# Side-chain edits in a minibinder directed at a NUDIX domain-containing protein

The target was a NUDIX domain-containing protein from a Candidatus Lokiarchaeota archaeon.

Target sequence: MSKNRKERKFPRITIDSIVDLGDSIVLIKRLNPPFEGQWAIPGGFIELGERVEDAVIRETKEETGLDVRIKNIFNVYSDPNRDPRGHTITLVYICDNIGNADKNLKANTDAEEVRIFKKEEIQNLKLAFDHSKILNDYLNNIK

Starting minibinder sequence: SLSVDFNMSQENIKAVADGLQRIIDLIKDPANDPEEVLTDIEDKMDAILADPDAPRPDVQRAVILRAIAQGLLQLVIEARQ

Predicted starting complex, target first:
């Protein structure tokens, strides 16, 4: 009996972290395909054996330099075609920054890789994946 | 083609996240066989999906949690290589 190690029949799981600073949101600029050079919500794949909340905090720290506290889950996005790498289900969390975002952000990235955007700027951004839909859903929800 | 999971209530969304965390806790416990745990979860979700009288929120959660269990099972198998 042969196991098909290369076959990807089932979805992968990611998290995405909306770091809400009140009047603004933190986004990252993707360095690699797919969507290289486009803005995205910080996030990534859950590692095997990792708690979901730990993945949110870990990925946010890795990509933005920010320590965050989870406020609540916002939504789950599961369209099989939302990720060109393959079927990916994402859990989207709302996070509060711990400490000073302006100071900490500069310590971990250059200006081209992580940025704070005013919420009114979001509608004019073309974002990676389905992240325009996610952020529009979020911003319409908190009005 | 649309496979969007509908507008889920906040309670239902939280239940999906809680379900994933419980699954992770079960497969991390060295007393458990992760393949057996994930197969059992998949079977339970299949039973819900096969029930024509299942409430819509239960069906929504089962679709997502079944897919999660299948994905985690694939990761478990790959990690053993």
């Amino acid at each position: 009996m042969s196991k098909n190690r290369k076959e990807r029949k089932f979805p992968r799981i990611t998290i995405d972290s909306i770091v809400d600073l009140g009047d603004s949101i933190v986004l990252i600029k993707r360095l690699n395909p797919p969507f290289e050079g486009q803005w995205a919500i910080p996030g990534g794949f859950i590692e095997l054996g990792e708690r979901v909340e730990d993945a949110v905090i870990r990925e946010t720290k890795e990509e933005t330099g920010l320590d965050v506290r989870i406020k609540n889950i916002f939504n789950v996005y599961s369209d099989p075609n939302r990720d060109p790498r393959g079927h990916t289900i994402t859990l989207v969390y709302i996070c509060d920054n711990i400490g000073n975002a302006d100071k900490n952000l500069k310590a971990n990235t250059d200006a081209e890789e992580v940025r704070i955007f005013k919420k009114e700027e979001i509608q004019n951004l073309k974002l990676a994946f389905d992240h325009s839909k996610i952020l529009n859903d979020y911003l319409n929800n908190i009005k | 083609s649309l496979s969007v999971d509908f507008n889920m209530s906040q309670e239902n969304i939280k239940a999906v996240a809680d379900g994933l965390q419980r699954i992770i806790d079960l497969i991390k416990d060295p007393a458990n066989d992760p393949e057996e745990v994930l197969t059992d979860i998949e079977d339970k979700m299949d039973a819900i999906l096969a029930d024509p009288d299942a409430p819509r929120p239960d069906v929504q959660r089962a679709v997502i949690l079944r897919a999660i269990a299948q994905g985690l099972l694939q990761l478990v198998i790959e990690a053993r290589q």

All structures and outcomes were computed predictions, and none was measured in the laboratory.

## Trial 1. I13V/L75A

The predicted affinity conferred by I13V/L75A exceeded that of the starting design, and the variant became the current lead. The starting binder could not be placed reliably on the target. Now V13, in the binder's first helix, rested against target strand residues I73 and N75, while A75, in its third helix, grazed target L48. Both edits reduced bulk, which may have eased docking, but their contributions could not be separated.

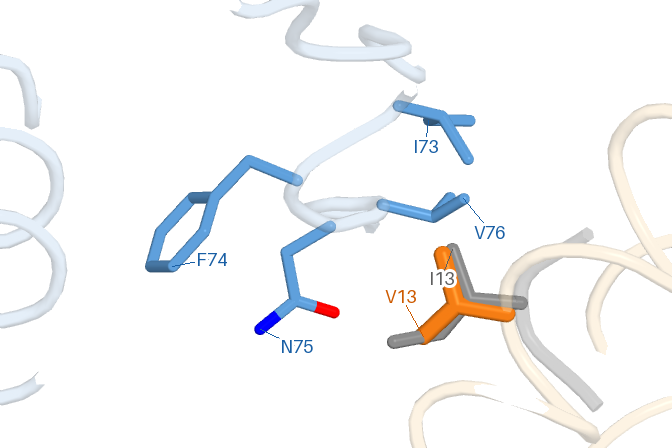
I13V beside target I73, F74, N75 and V76, with the old side chain gray, the new one orange and target residues blue, as in all close-ups. Only one of the repeated predictions is pictured each time, with dashes for its possible hydrogen bonds; some don't hold up in repeat predictions, and the text doesn't count them.

## Trial 2. Q70N/E78A

With Q70N/E78A, the binder's modelled hold on the target became far looser than that of the current lead. In the third helix, Q70 had brushed target loop residues F10 and P11, while E78 had no consistent partner. The variant had no dependable binding mode, a loss that such sparse contacts did not explain.

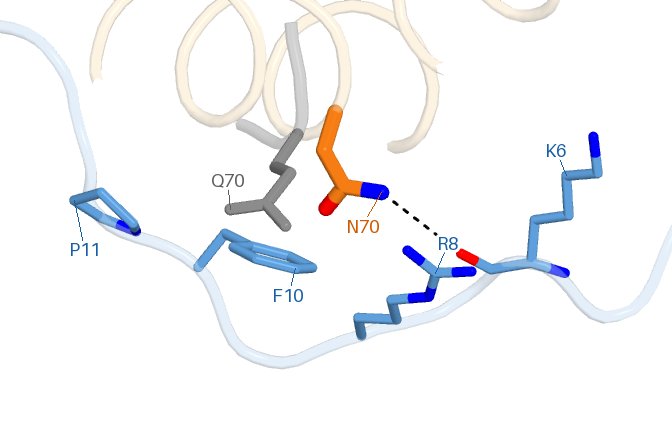
Q70N with target K6, R8, F10 and P11.

## Trial 3. L20F/K28H

Engineering in L20F/K28H gave the target a far looser predicted partner. In the first helix, L20 had nestled among target I13, V52 and L91, and K28 had lain against target G49. The variant could not be docked with certainty. A rigid aromatic ring may have overfilled the leucine's hydrophobic site, although the shorter reach of histidine could also have mattered.

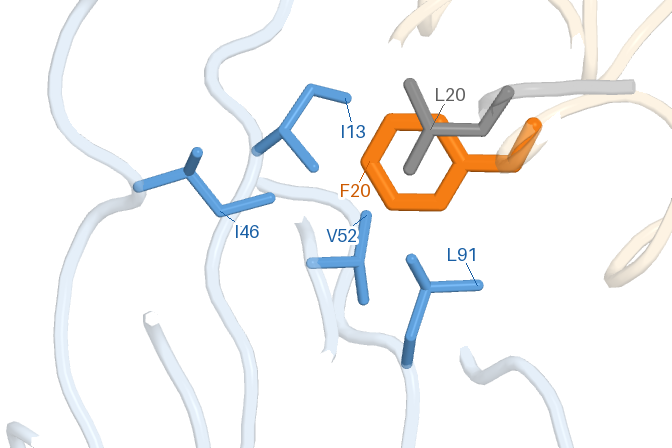
L20F among target I13, I46, V52 and L91.

## Trial 4. R56K/A75M

R56K/A75M brought a predicted gain and became the current lead. Both edits lay in the third helix, where neither arginine nor lysine at position 56 engaged the target consistently. M75, however, made firm contact with target L48, which alanine had only grazed. Methionine's flexible, nonpolar reach offered a plausible explanation, though it was not tested alone.

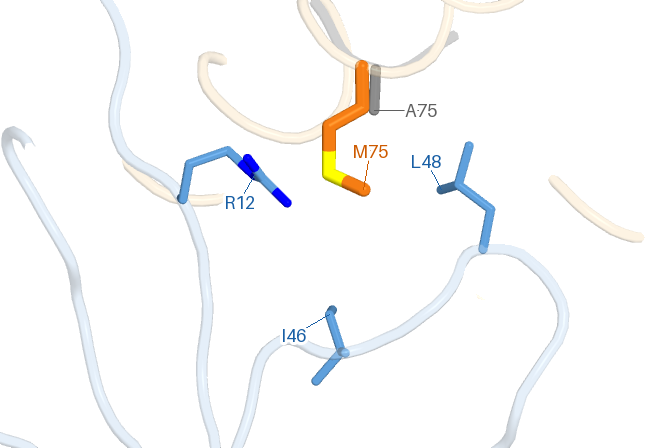
A75M near target R12, I46 and L48.

## Trial 5. V13I/L72Y

V13I/L72Y greatly weakened the computed interaction, and the current lead was retained. At binder position 13, isoleucine kept valine's contacts with target I73 and N75. In the third helix, L72 had rested on target I13, whereas Y72 lay against target L48 instead. Losing leucine's fit against the hydrophobic strand was the more apparent liability.

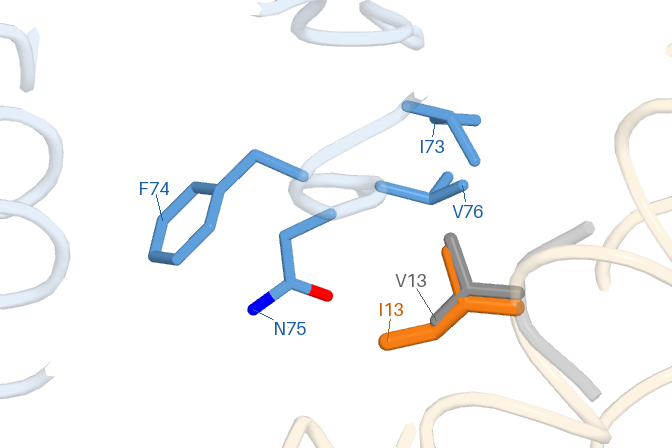
V13I alongside target I73, F74, N75 and V76.

## Trial 6. G71A/L72F

G71A/L72F was predicted to make a poorer binder than the current lead. G71 had lightly touched target F10 and P11, while A71 pressed against target P11, R12 and I13. F72 kept leucine's contact with target I13 and added L48. Broader contact thus brought no benefit, perhaps because the added bulk disturbed the seating of the third helix.

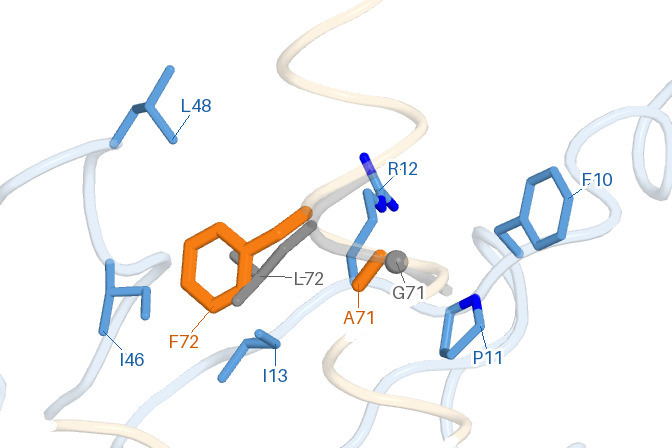
G71A/L72F with target F10, P11, R12, I13, I46 and L48.

## Trial 7. I23M

The predicted affinity conferred by I23M far exceeded that of the current lead, which this variant replaced. Neither side chain at this first-helix position had a steady target contact. Elsewhere, binder L20 gained contact with target I13 and binder M75 with target I46, while binder K28 lost a hydrogen bond to the backbone of target G49. The benefit therefore appeared indirect, possibly arising from altered packing between the binder's helices.

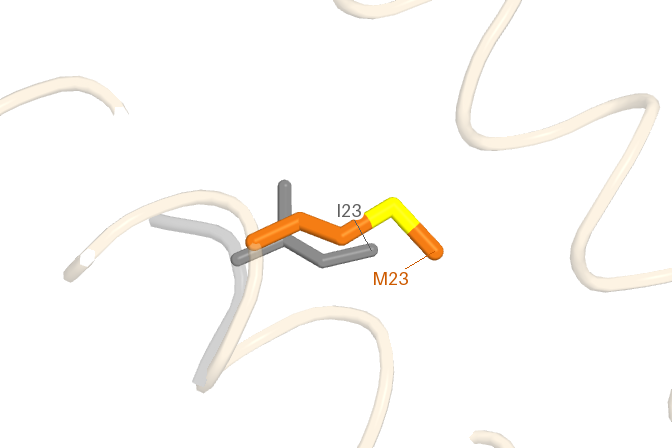
I23M, with no target residue near enough to be shown.

## Trial 8. V13I/I68A

After V13I/I68A, the modelled hold was about as tight as before, and the current lead stood. Binder I13 again met target I73 and N75. In the third helix, A68 only skimmed target I13 and I89, against which I68 had fitted closely. New contacts may have compensated: binder I24 reached target G49, binder K28 regained its hydrogen bond to that residue's backbone, and binder V76 met target L48. Isoleucine at position 13 was tolerable here, pointing toward L72Y as the main problem in trial 5.

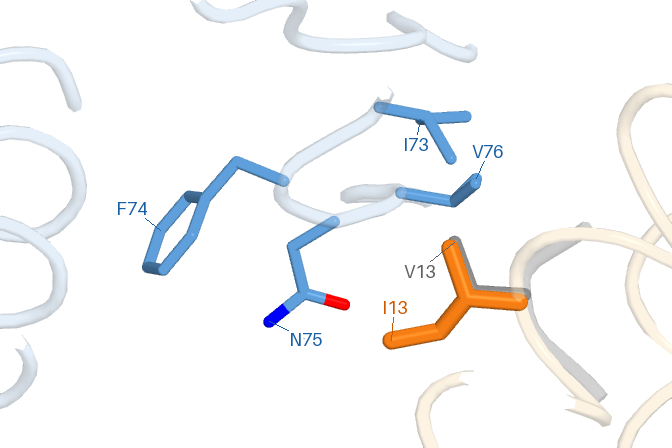
V13I next to target I73, F74, N75 and V76.

## Trial 9. V16M/I64F

Introducing V16M/I64F made the binder a much looser predicted partner. V16 in the first helix and I64 in the third had both leaned on target V76. F64 maintained that contact, but M16 kept only a slight one, and binder V76 newly reached target L48. Two enlarged side chains may have crowded each other around the same target valine.

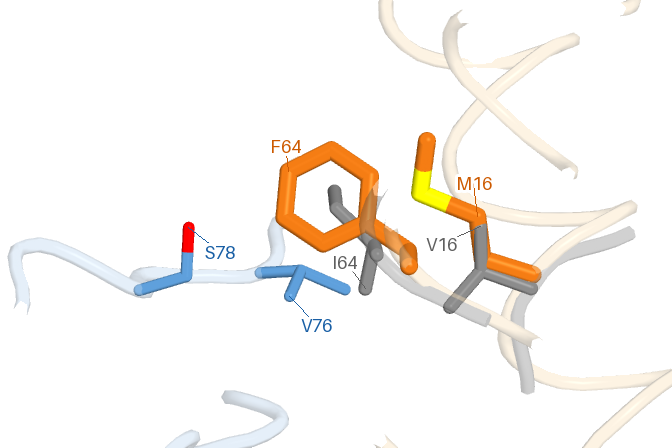
V16M/I64F near target V76 and S78.

## Trial 10. D5N/L20M

D5N/L20M registered a predicted loss. In the binder's N-terminal loop, N5 stayed against target Y77 but lacked aspartate's hydrogen bond to the backbone of target S78, consistent with a neutral amide being a weaker acceptor. M20 added target I46 to leucine's partners I13, V52 and L91. Binder I24 and V76 gained contacts with target G49 and L48, respectively, while binder V16 lost target V76. Either edit could have been responsible.

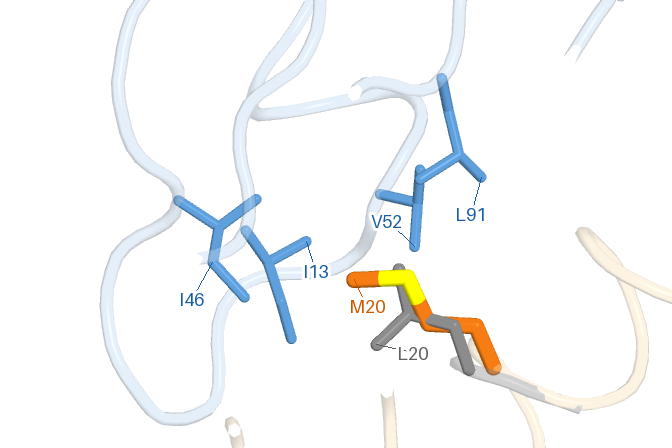
L20M amid target I13, I46, V52 and L91.

## Trial 11. K14R

K14R left the computed interaction essentially unchanged and was not adopted. At this first-helix position, both lysine and arginine merely brushed target I73, so exchanging one long cationic side chain for another probably altered little.

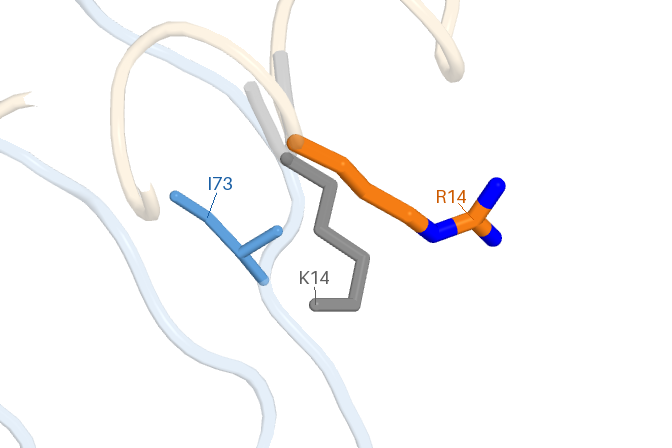
K14R beside target I73.

## Trial 12. A17G/I68L

A17G/I68L was expected to bind on a par with the current lead, which was kept. In the first helix, A17 had grazed target I73, L91 and Y93, and glycine gave up only the touch on Y93. L68 preserved isoleucine's contacts with target I13 and I89, as suited a similarly sized hydrophobic residue. Binder V76 also reached target L48.

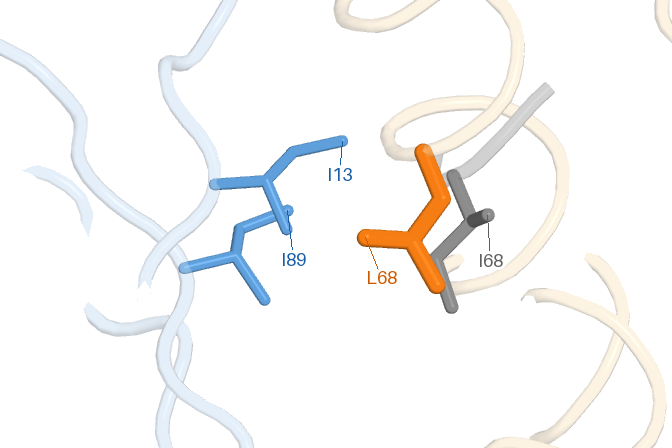
I68L with target I13 and I89.

## Trial 13. V13L/E78D

The predicted affinity conferred by V13L/E78D trailed that of the current lead. L13 retained the contacts with target I73 and N75, but neighboring binder V16 lost target V76, suggesting that leucine's shape had shifted the helix. The shorter D78 also gave up glutamate's faint contact with target K9, so the cause remained uncertain.

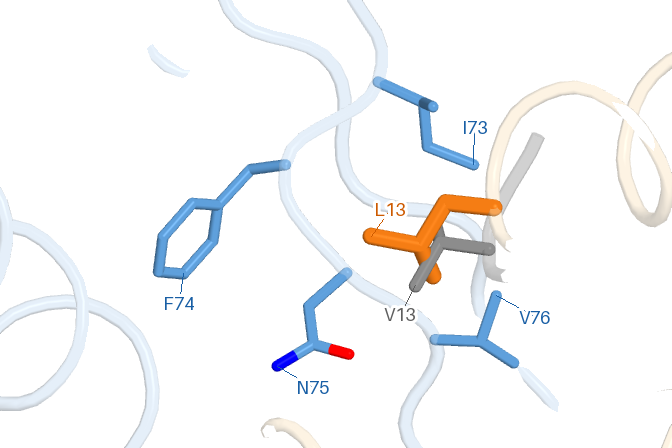
V13L alongside target I73, F74, N75 and V76.

## Trial 14. S1A/V13R

S1A/V13R loosened the modelled hold sharply. Binder position 1 had no steady partner before or after. R13 kept target N75 and hydrogen-bonded to the backbone of target F74, but lost valine's contact with target I73. Binder L2, Q21 and K28 gained interactions with target D79, V52 and G49, respectively, while binder M75 lost target I46. These scattered changes suggested that the long, charged arginine had displaced the binder.

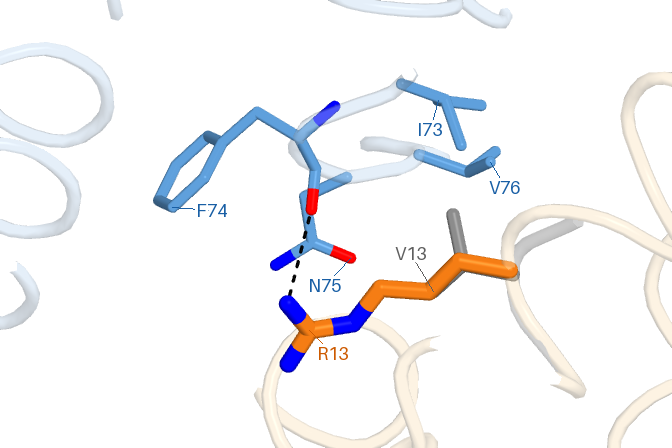
V13R with target I73, F74, N75 and V76.

## Trial 15. S3R

With S3R, the binder remained a comparable predicted partner, and the current lead was unchanged. In the N-terminal loop, S3 had skimmed target S78, D79 and P80, whereas R3 had no lasting contact, even with the acidic D79. The serine's contacts apparently contributed little.

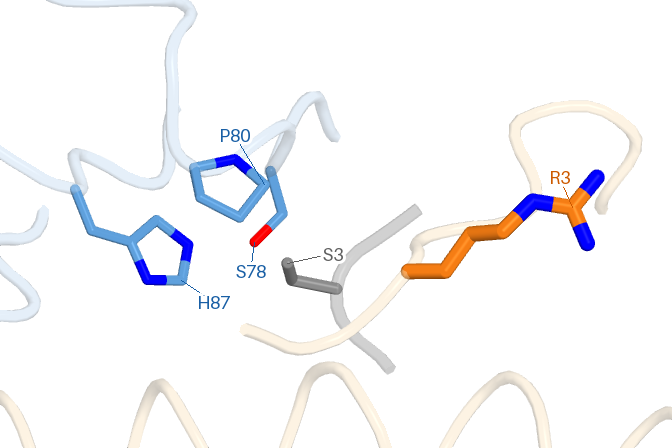
S3R near target S78, P80 and H87.

## Trial 16. A17D/I68T

A17D/I68T produced a large predicted loss. D17 replaced alanine's light contacts with a close, hydrogen-bonded approach to target Y93, while T68 kept target I13 but lost I89. Binder I24 gained target E50 and R51, but binder Q10, V13 and V16 lost their respective interactions with target I73, N75 and V76. Since glycine at 17 and alanine at 68 had been tolerated, polarity against this hydrophobic sheet seemed a likelier cause than lost bulk.

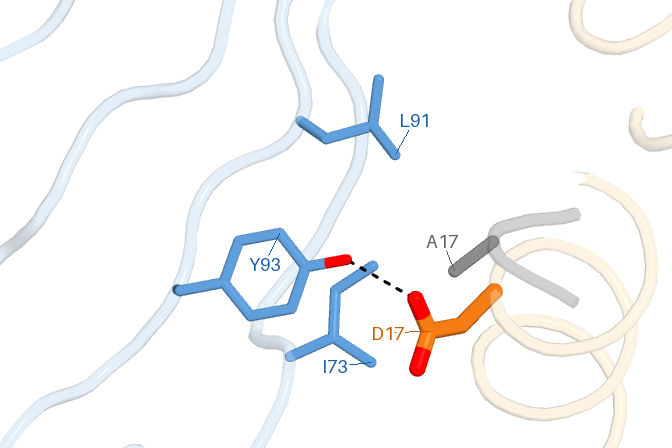
A17D facing target I73, L91 and Y93.

## The final design and the target's preferences

The best design overall came from trial 7 and carried I13V/I23M/R56K/L75M. It had a confidently modelled interface and was predicted to bind far better than the starting design.

Final sequence: SLSVDFNMSQENVKAVADGLQRMIDLIKDPANDPEEVLTDIEDKMDAILADPDAPKPDVQRAVILRAIAQGLLQMVIEARQ

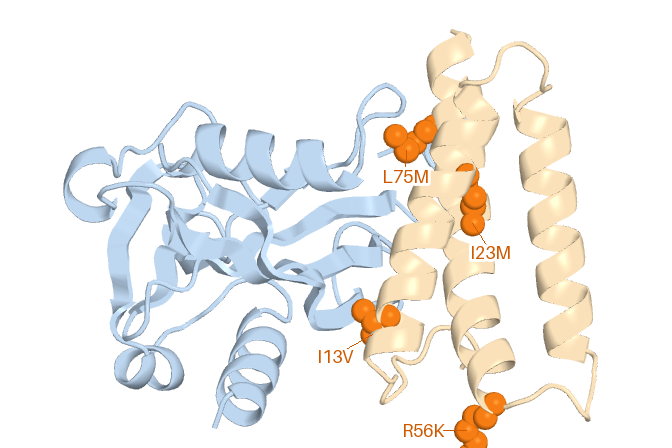
The final complex, with the target pale blue, the binder pale orange and side chains differing from the start as orange spheres.

The predictions favored aliphatic side chains over the target's hydrophobic sheet. Binder V13 covered target I73 and N75, binder V16 and I64 flanked target V76, and binder L20 sat among target I13, V52 and L91. Binder L72 and I68 also met target I13, with I68 extending to I89. Position 68 accepted other nonpolar residues in paired edits, and position 17 suited a small one. Methionine was favored at binder position 75, against target loop residues I46, E47 and L48, and at position 23, which lacked steady target contact.

Polar residues completed the interface. Binder D5, Q10 and Q21 hydrogen-bonded to the backbone of target S78, I73 and V52, respectively. Binder Q70 lay against target F10 and P11, and binder K28 against target G49.

Although paired edits left individual blame uncertain, the predictions argued against aromatic rings at binder positions 20, 64 and 72, extra bulk at 16 and 71, charge at 13 and 17, and a polar residue at 68. They favored preserving the fit of both contacting helices over simply adding contacts.